# Fitting a nanobody to a bacterial S4 domain protein

This site asks a binder to solve two chemical problems at once. An extended N-terminal segment offers aromatic rings and exposed backbone, while the folded surface beside it mixes hydrophobic patches with acidic and polar groups that need partners when they lose their water. The target is a bacterial RNA-binding S4 domain-containing protein, and the binder is a nanobody. All structures and outcomes here are computational predictions, not laboratory measurements.

Target sequence: MPESGKSFNFEKTVPMRTFTLSGYPYIQLNQLMKLLGLAETGGEANLEITSGHVKVNGQVELQKRKKLFPGDRVDFNSETIIIAGE

Starting nanobody: QVQLVETGGGLVQPGGSLRLSCTASGFSVSRYSMNWVRQAPGKGLEWLSGITGYTGTTYYADSVKGRFTISRDNAKNTLYLQMNSLQPDDTAVYFCAREPRLSSRLEFDNWGQGTQVTVSS

Numbering runs sequentially along each chain and follows no antibody scheme. Every substitution is in the binder, and each candidate is compared with its parent, the best design up to that point.

## 1. R105H

What happens when histidine replaces this CDR3 arginine?

Predicted affinity is about unchanged, and the starting design remains the parent. Neither residue keeps a steady contact with the target, which may explain the indifference. Binder Y59 picks up contacts with target T13 and V14, without evident benefit.

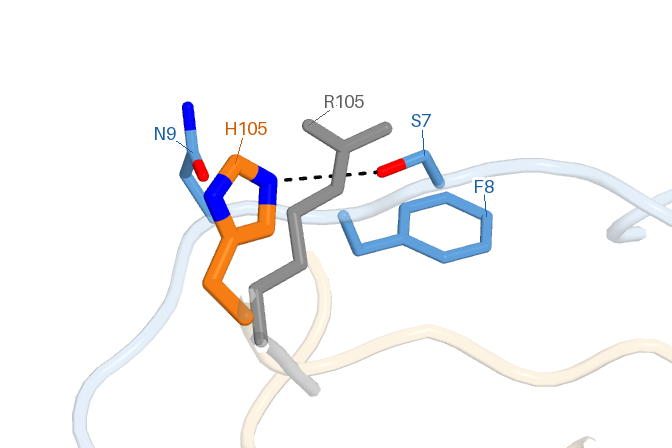
R105H near target S7, F8 and N9, with the old side chain in gray, the new one in orange and target residues in blue. These views use one predicted model apiece and draw its polar contacts as dashes; a bond that most other predictions lack is treated as absent in the text.

## 2. S33T and Y54L

How does a candidate fare with S33T in CDR1 and Y54L in CDR2?

It is disfavored by the calculation. In the parent, binder S33 hydrogen-bonds to target N77, while binder Y54 lies against target L38, A39, E40 and F76 and hydrogen-bonds to E48. Leucine lacks the ring and hydroxyl, and threonine adds a methyl group that might crowd its neighbors. The candidate cannot be placed reliably on the target, so its contacts are unknown, and either substitution could be responsible.

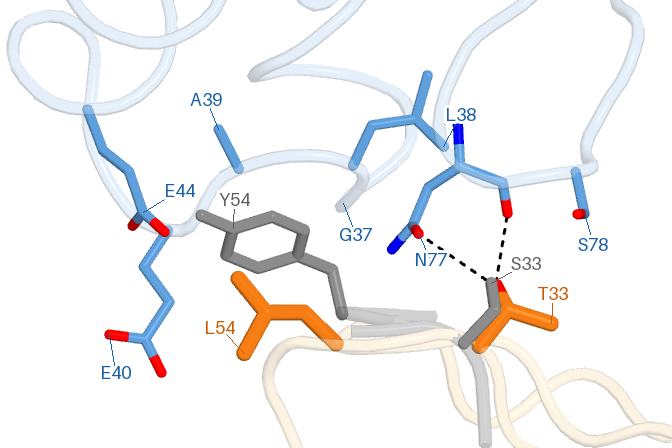
Y54L and S33T, with target L38, A39, E40 and N77 among the residues shown.

## 3. S30R and L106Q

What follows from combining S30R in CDR1 with L106Q in CDR3?

Predicted affinity rises, and this candidate becomes the parent. Binder S30 only grazes target E40, whereas the longer, positive R30 forms salt bridges with both E40 and E44. Binder L106 rests against target F10 and K12; Q106 keeps the K12 contact and makes a backbone-to-backbone hydrogen bond with target F8. Charge matching and backbone pairing could both help, but their shares cannot be separated.

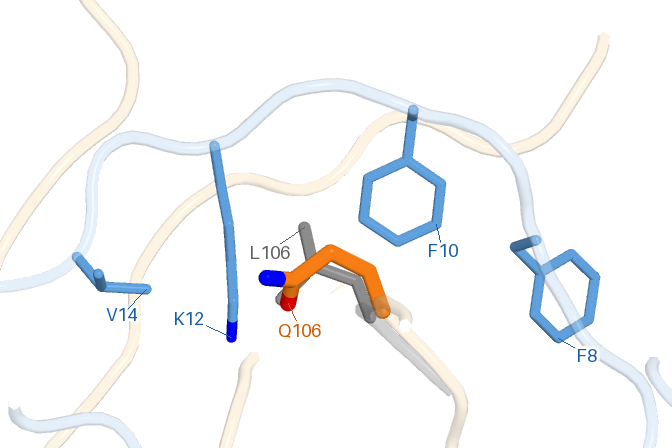
L106Q beside target F8, F10, K12 and V14.

## 4. S33A and Q106G

What is the effect of trimming two polar side chains through S33A and Q106G?

The result is a predicted loss. Binder S33 hydrogen-bonds to target N77 and S78, but A33 offers only a backbone bond to N77. Binder G106 preserves the backbone pairing with target F8 while giving up contact with K12. The salt bridge from binder R30 to target E44 also disappears. The missing hydroxyl and a looser CDR3 are both plausible causes.

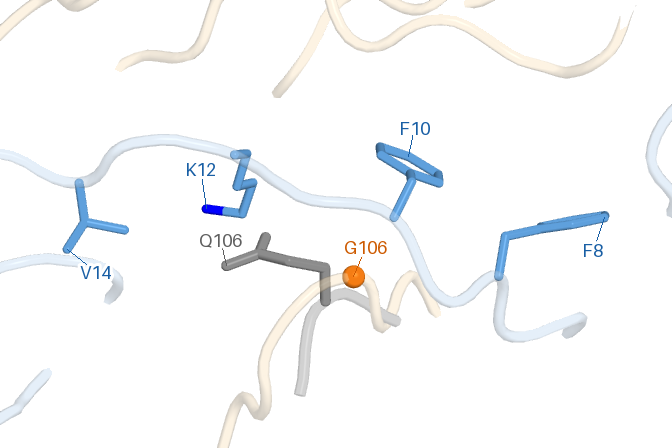
Q106G with target F8, F10, K12 and V14.

## 5. S33D and T55N

How does the interface respond to S33D together with T55N in CDR2?

The modelled interface deteriorates sharply. Binder D33 bonds to target S78 but loses serine's hydrogen bonds to N77. Binder N55 retains a hydrogen bond to target E79, yet lacks threonine's packing against G37, L38 and E79. An added negative charge near an acidic surface may be costly, as may the lost packing; this pair does not distinguish them.

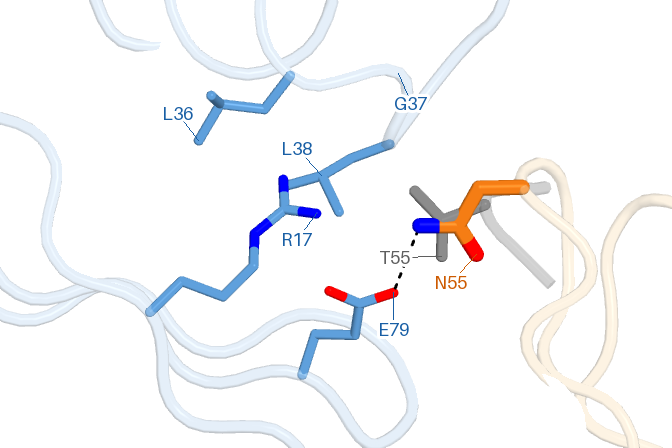
T55N near target R17, G37, L38 and E79.

## 6. G53S

What does adding a small side chain to this CDR2 glycine do?

The candidate is inferior by the score. Binder G53 makes only marginal contact with target N77, and S53 both touches and hydrogen-bonds to it. However, binder S33 loses its bonds to the side chain and backbone of that same asparagine. The new serine appears to displace an existing partner.

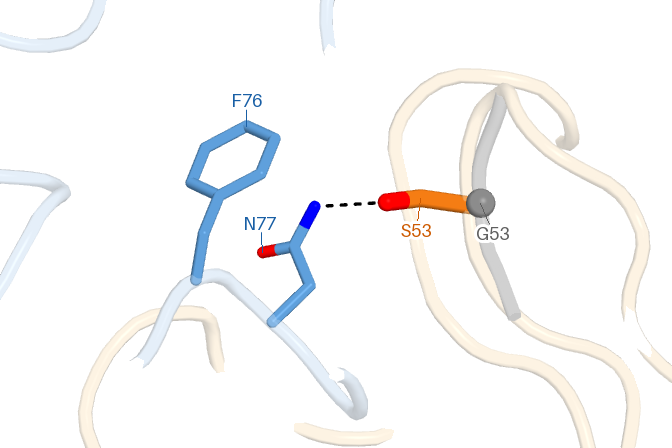
G53S next to target F76 and N77.

## 7. R31K

Does exchanging one positive residue for another in CDR1 matter?

It brings a predicted gain, and R31K is carried forward. Both residues hydrogen-bond through their backbone to target N77, so the contacts do not explain the difference. Binder R31 forms a salt bridge with target E44 in the starting design, but in this parent binder R30 has that role, leaving no such bridge for the substitution to break.

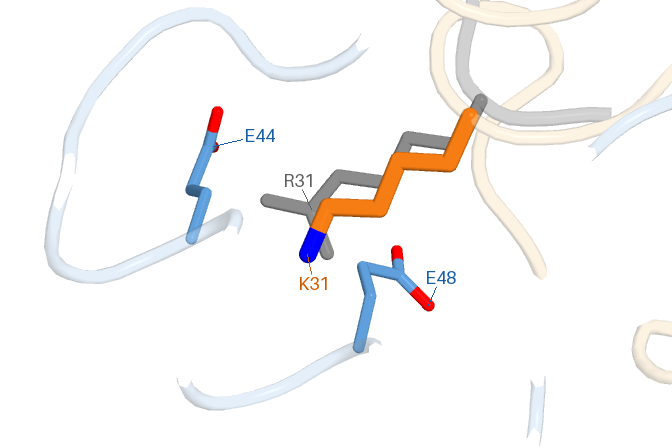
R31K with target E44 and E48.

## 8. R105G

What happens if position 105 loses its side chain altogether?

The calculation favors R105G, which joins the parent. Binder R105 leans on target V14 in the preceding design, whereas G105 makes a backbone hydrogen bond to target K12. Binder Y54, F108 and W111 gain contacts with target E44, F8 and S4, respectively, although binder Y59 loses its hydrogen bond to target K12. Glycine's flexibility may let CDR3 settle more closely, a freedom that the histidine tried earlier would not provide.

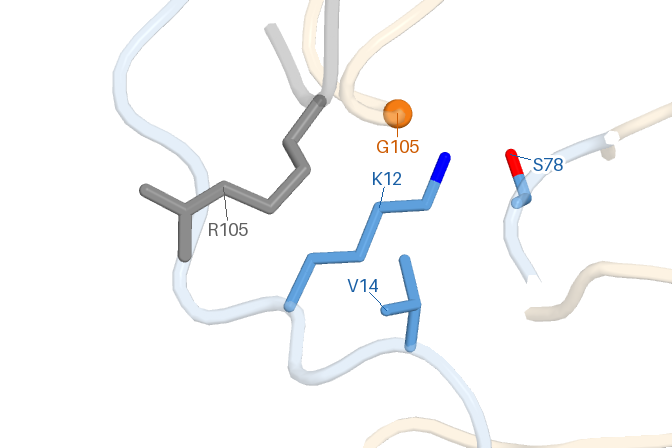
R105G alongside target K12, V14 and S78.

## 9. R101Y

How does tyrosine compare with arginine at position 101 in CDR3?

Predicted affinity falls. Binder R101 forms a salt bridge with target E48, lies against H53 and hydrogen-bonds to N77. Y101 contacts target H53 and F76 but makes neither polar link. Extra aromatic packing apparently does not repay the loss of arginine's charged, hydrogen-donating tip.

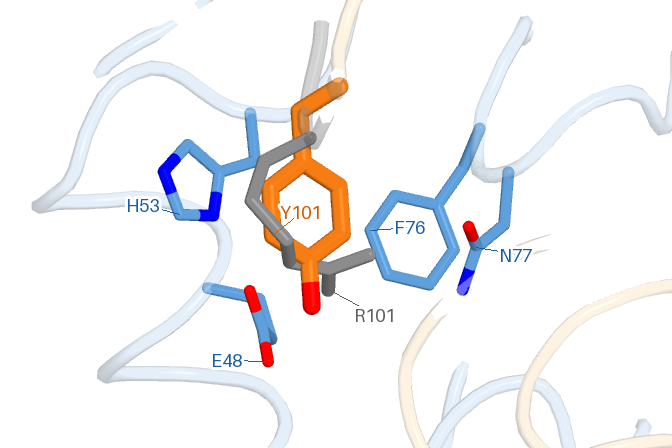
R101Y among target E48, H53, F76 and N77.

## 10. E107H

What comes of replacing this CDR3 glutamate with histidine?

The substitution is disfavored by the calculation. Binder E107 sits against target S7, while H107 merely brushes K6 and S7. Contacts from binder Y54 to target E44 and from binder W111 to target S4 also vanish. Glutamate makes no salt bridge here, so a poorer fit along the N-terminal segment is a possible explanation.

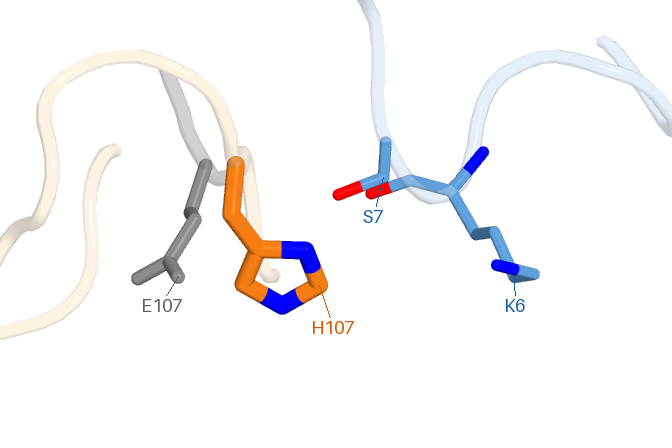
E107H beside target K6 and S7.

## 11. R101Q

How does glutamine, polar but uncharged, perform at position 101?

It produces a large predicted loss. Binder Q101 keeps arginine's contact with target H53 but neither the E48 salt bridge nor the N77 hydrogen bond. Binder S33 and G53 each lose a bond to target N77 too, suggesting that arginine helps organize the surrounding network.

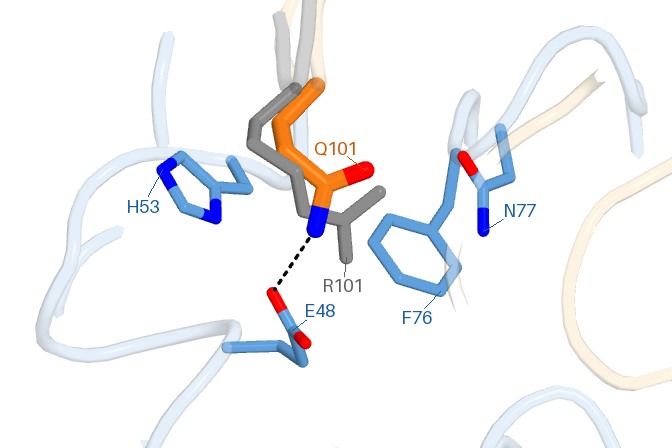
R101Q with target E48, H53, F76 and N77.

## 12. T55K

What does a lysine do at position 55 in CDR2?

The modelled interface deteriorates. Binder T55 fits against target G37, L38 and E79 and hydrogen-bonds to E79. K55 loses these contacts and brings its positive charge close to target R17. Repulsion probably adds to the cost of lost packing: a nearby acid is no guarantee that lysine will suit a position.

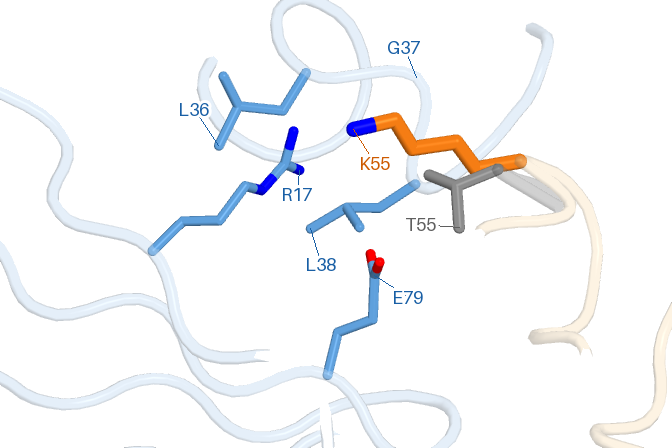
T55K near target R17, G37, L38 and E79.

## 13. G53S with K31 and G105 present

How does G53S fare now that the parent carries R31K and R105G?

Predicted affinity falls steeply. In this parent, binder G53 has a backbone hydrogen bond to target N77. S53 again touches and bonds to that asparagine, and binder S33 again loses a bond to it. Binder R30 also loses packing with target E40, and binder N35 its hydrogen bond to target K12. Losses in two backgrounds suggest that there is little room for a side chain here.

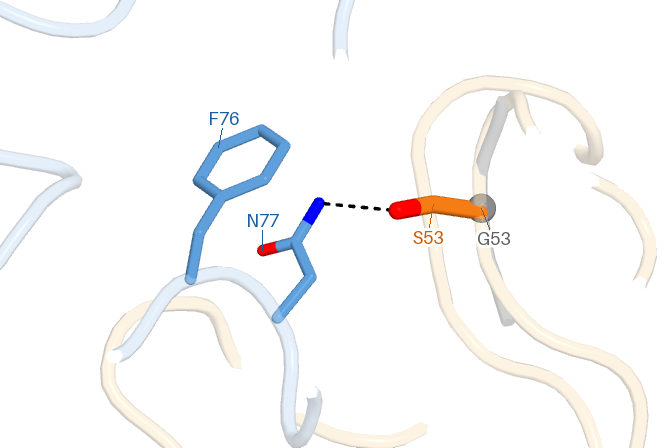
G53S beside target F76 and N77.

## 14. R101T

What results from placing a short, branched threonine at position 101?

This candidate is far inferior by the score. Of arginine's contacts with target E48, H53 and N77, binder T101 retains only H53, and binder S33 and G53 each lose a bond to target N77. Tyrosine, glutamine and threonine all preserve contact with target H53, so arginine's advantage probably lies in its charge and hydrogen bonding.

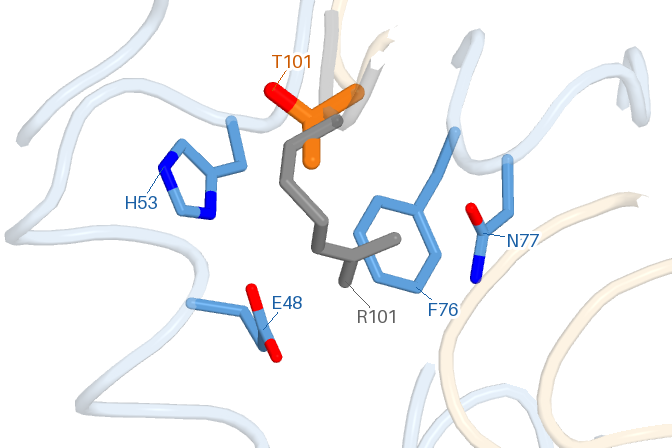
R101T among target E48, H53, F76 and N77.

## 15. Y32L and D109H

What is the combined effect of Y32L in CDR1 and D109H in CDR3?

The pair is strongly disfavored by the calculation. Binder residue 32 hardly meets target N77 in either form. Binder D109 has a backbone hydrogen bond to target S4, whereas H109 only skims S4 and G5. Elsewhere, binder S33, G53 and R101 each lose a hydrogen bond to target N77. An indirect shift of the loops seems likely, though it cannot be assigned to either substitution.

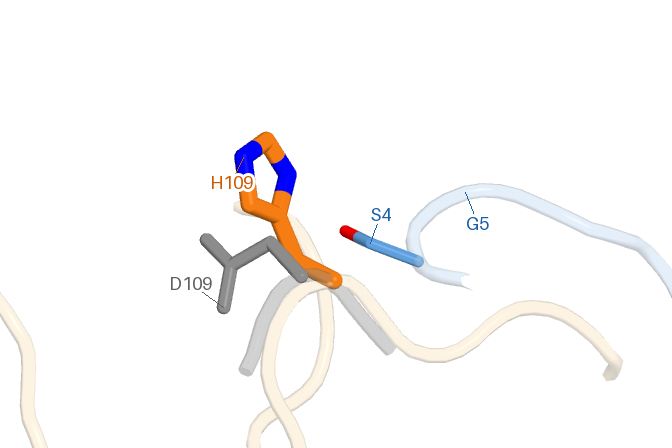
D109H next to target S4 and G5.

## 16. G53D and F108H

How does a candidate bearing G53D in CDR2 and F108H in CDR3 compare?

It shows a large predicted loss, and the parent stands. In the parent, binder G53 bonds to target N77, while binder F108 pairs its backbone with target G5 and nestles against F8 and F10. The candidate's binding geometry is too uncertain to interpret. Aspartate might crowd the glycine site, and histidine might weaken the hydrophobic cluster, but neither effect is isolated.

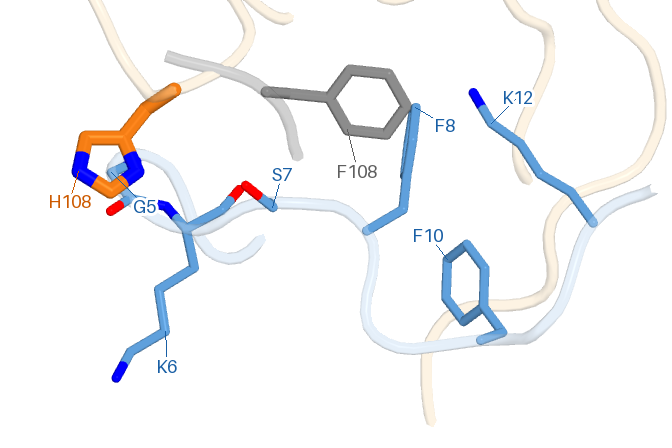
F108H with target G5, F8, F10 and neighboring residues.

## The resulting design

The best design overall is candidate 8, carrying S30R, R31K, R105G and L106Q. It is far superior to the start by the score, and its interface is predicted with confidence.

Final sequence: QVQLVETGGGLVQPGGSLRLSCTASGFSVRKYSMNWVRQAPGKGLEWLSGITGYTGTTYYADSVKGRFTISRDNAKNTLYLQMNSLQPDDTAVYFCAREPRLSSGQEFDNWGQGTQVTVSS

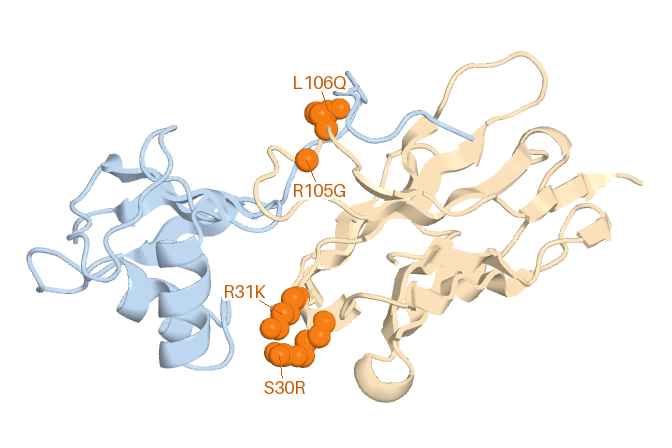
The whole final complex, with the target in pale blue, the binder in pale orange and side chains that differ from the start as orange spheres.

## What this target wants from a binder

On the folded surface, the predictions favor a hydrogen-bond network around target N77, supplied by binder S33, R101 and the backbones of K31 and G53. The clearest evidence supports glycine at 53 and arginine at 101, which also pairs with target E48. Lysine is preferred to arginine at 31, and compact threonine suits 55. Serine at 33, tyrosine at 54 and an arginine at 30 facing target E40 and E44 also appear suitable, although these are tested only in paired substitutions.

Along the target's N-terminal segment, the predictions favor close backbone contact from CDR3, with glycine at 105 and glutamate at 107. Binder Q106, F108 and D109 add backbone hydrogen bonds, while the hydrophobic binder residues L45, W47, F108 and W111 together cover target P2, F8 and F10.

The calculations argue against a side chain at 53, a positive charge at 55 near target R17, and an uncharged residue at 101. More broadly, they disfavor new contacts that come at the expense of the network around target N77.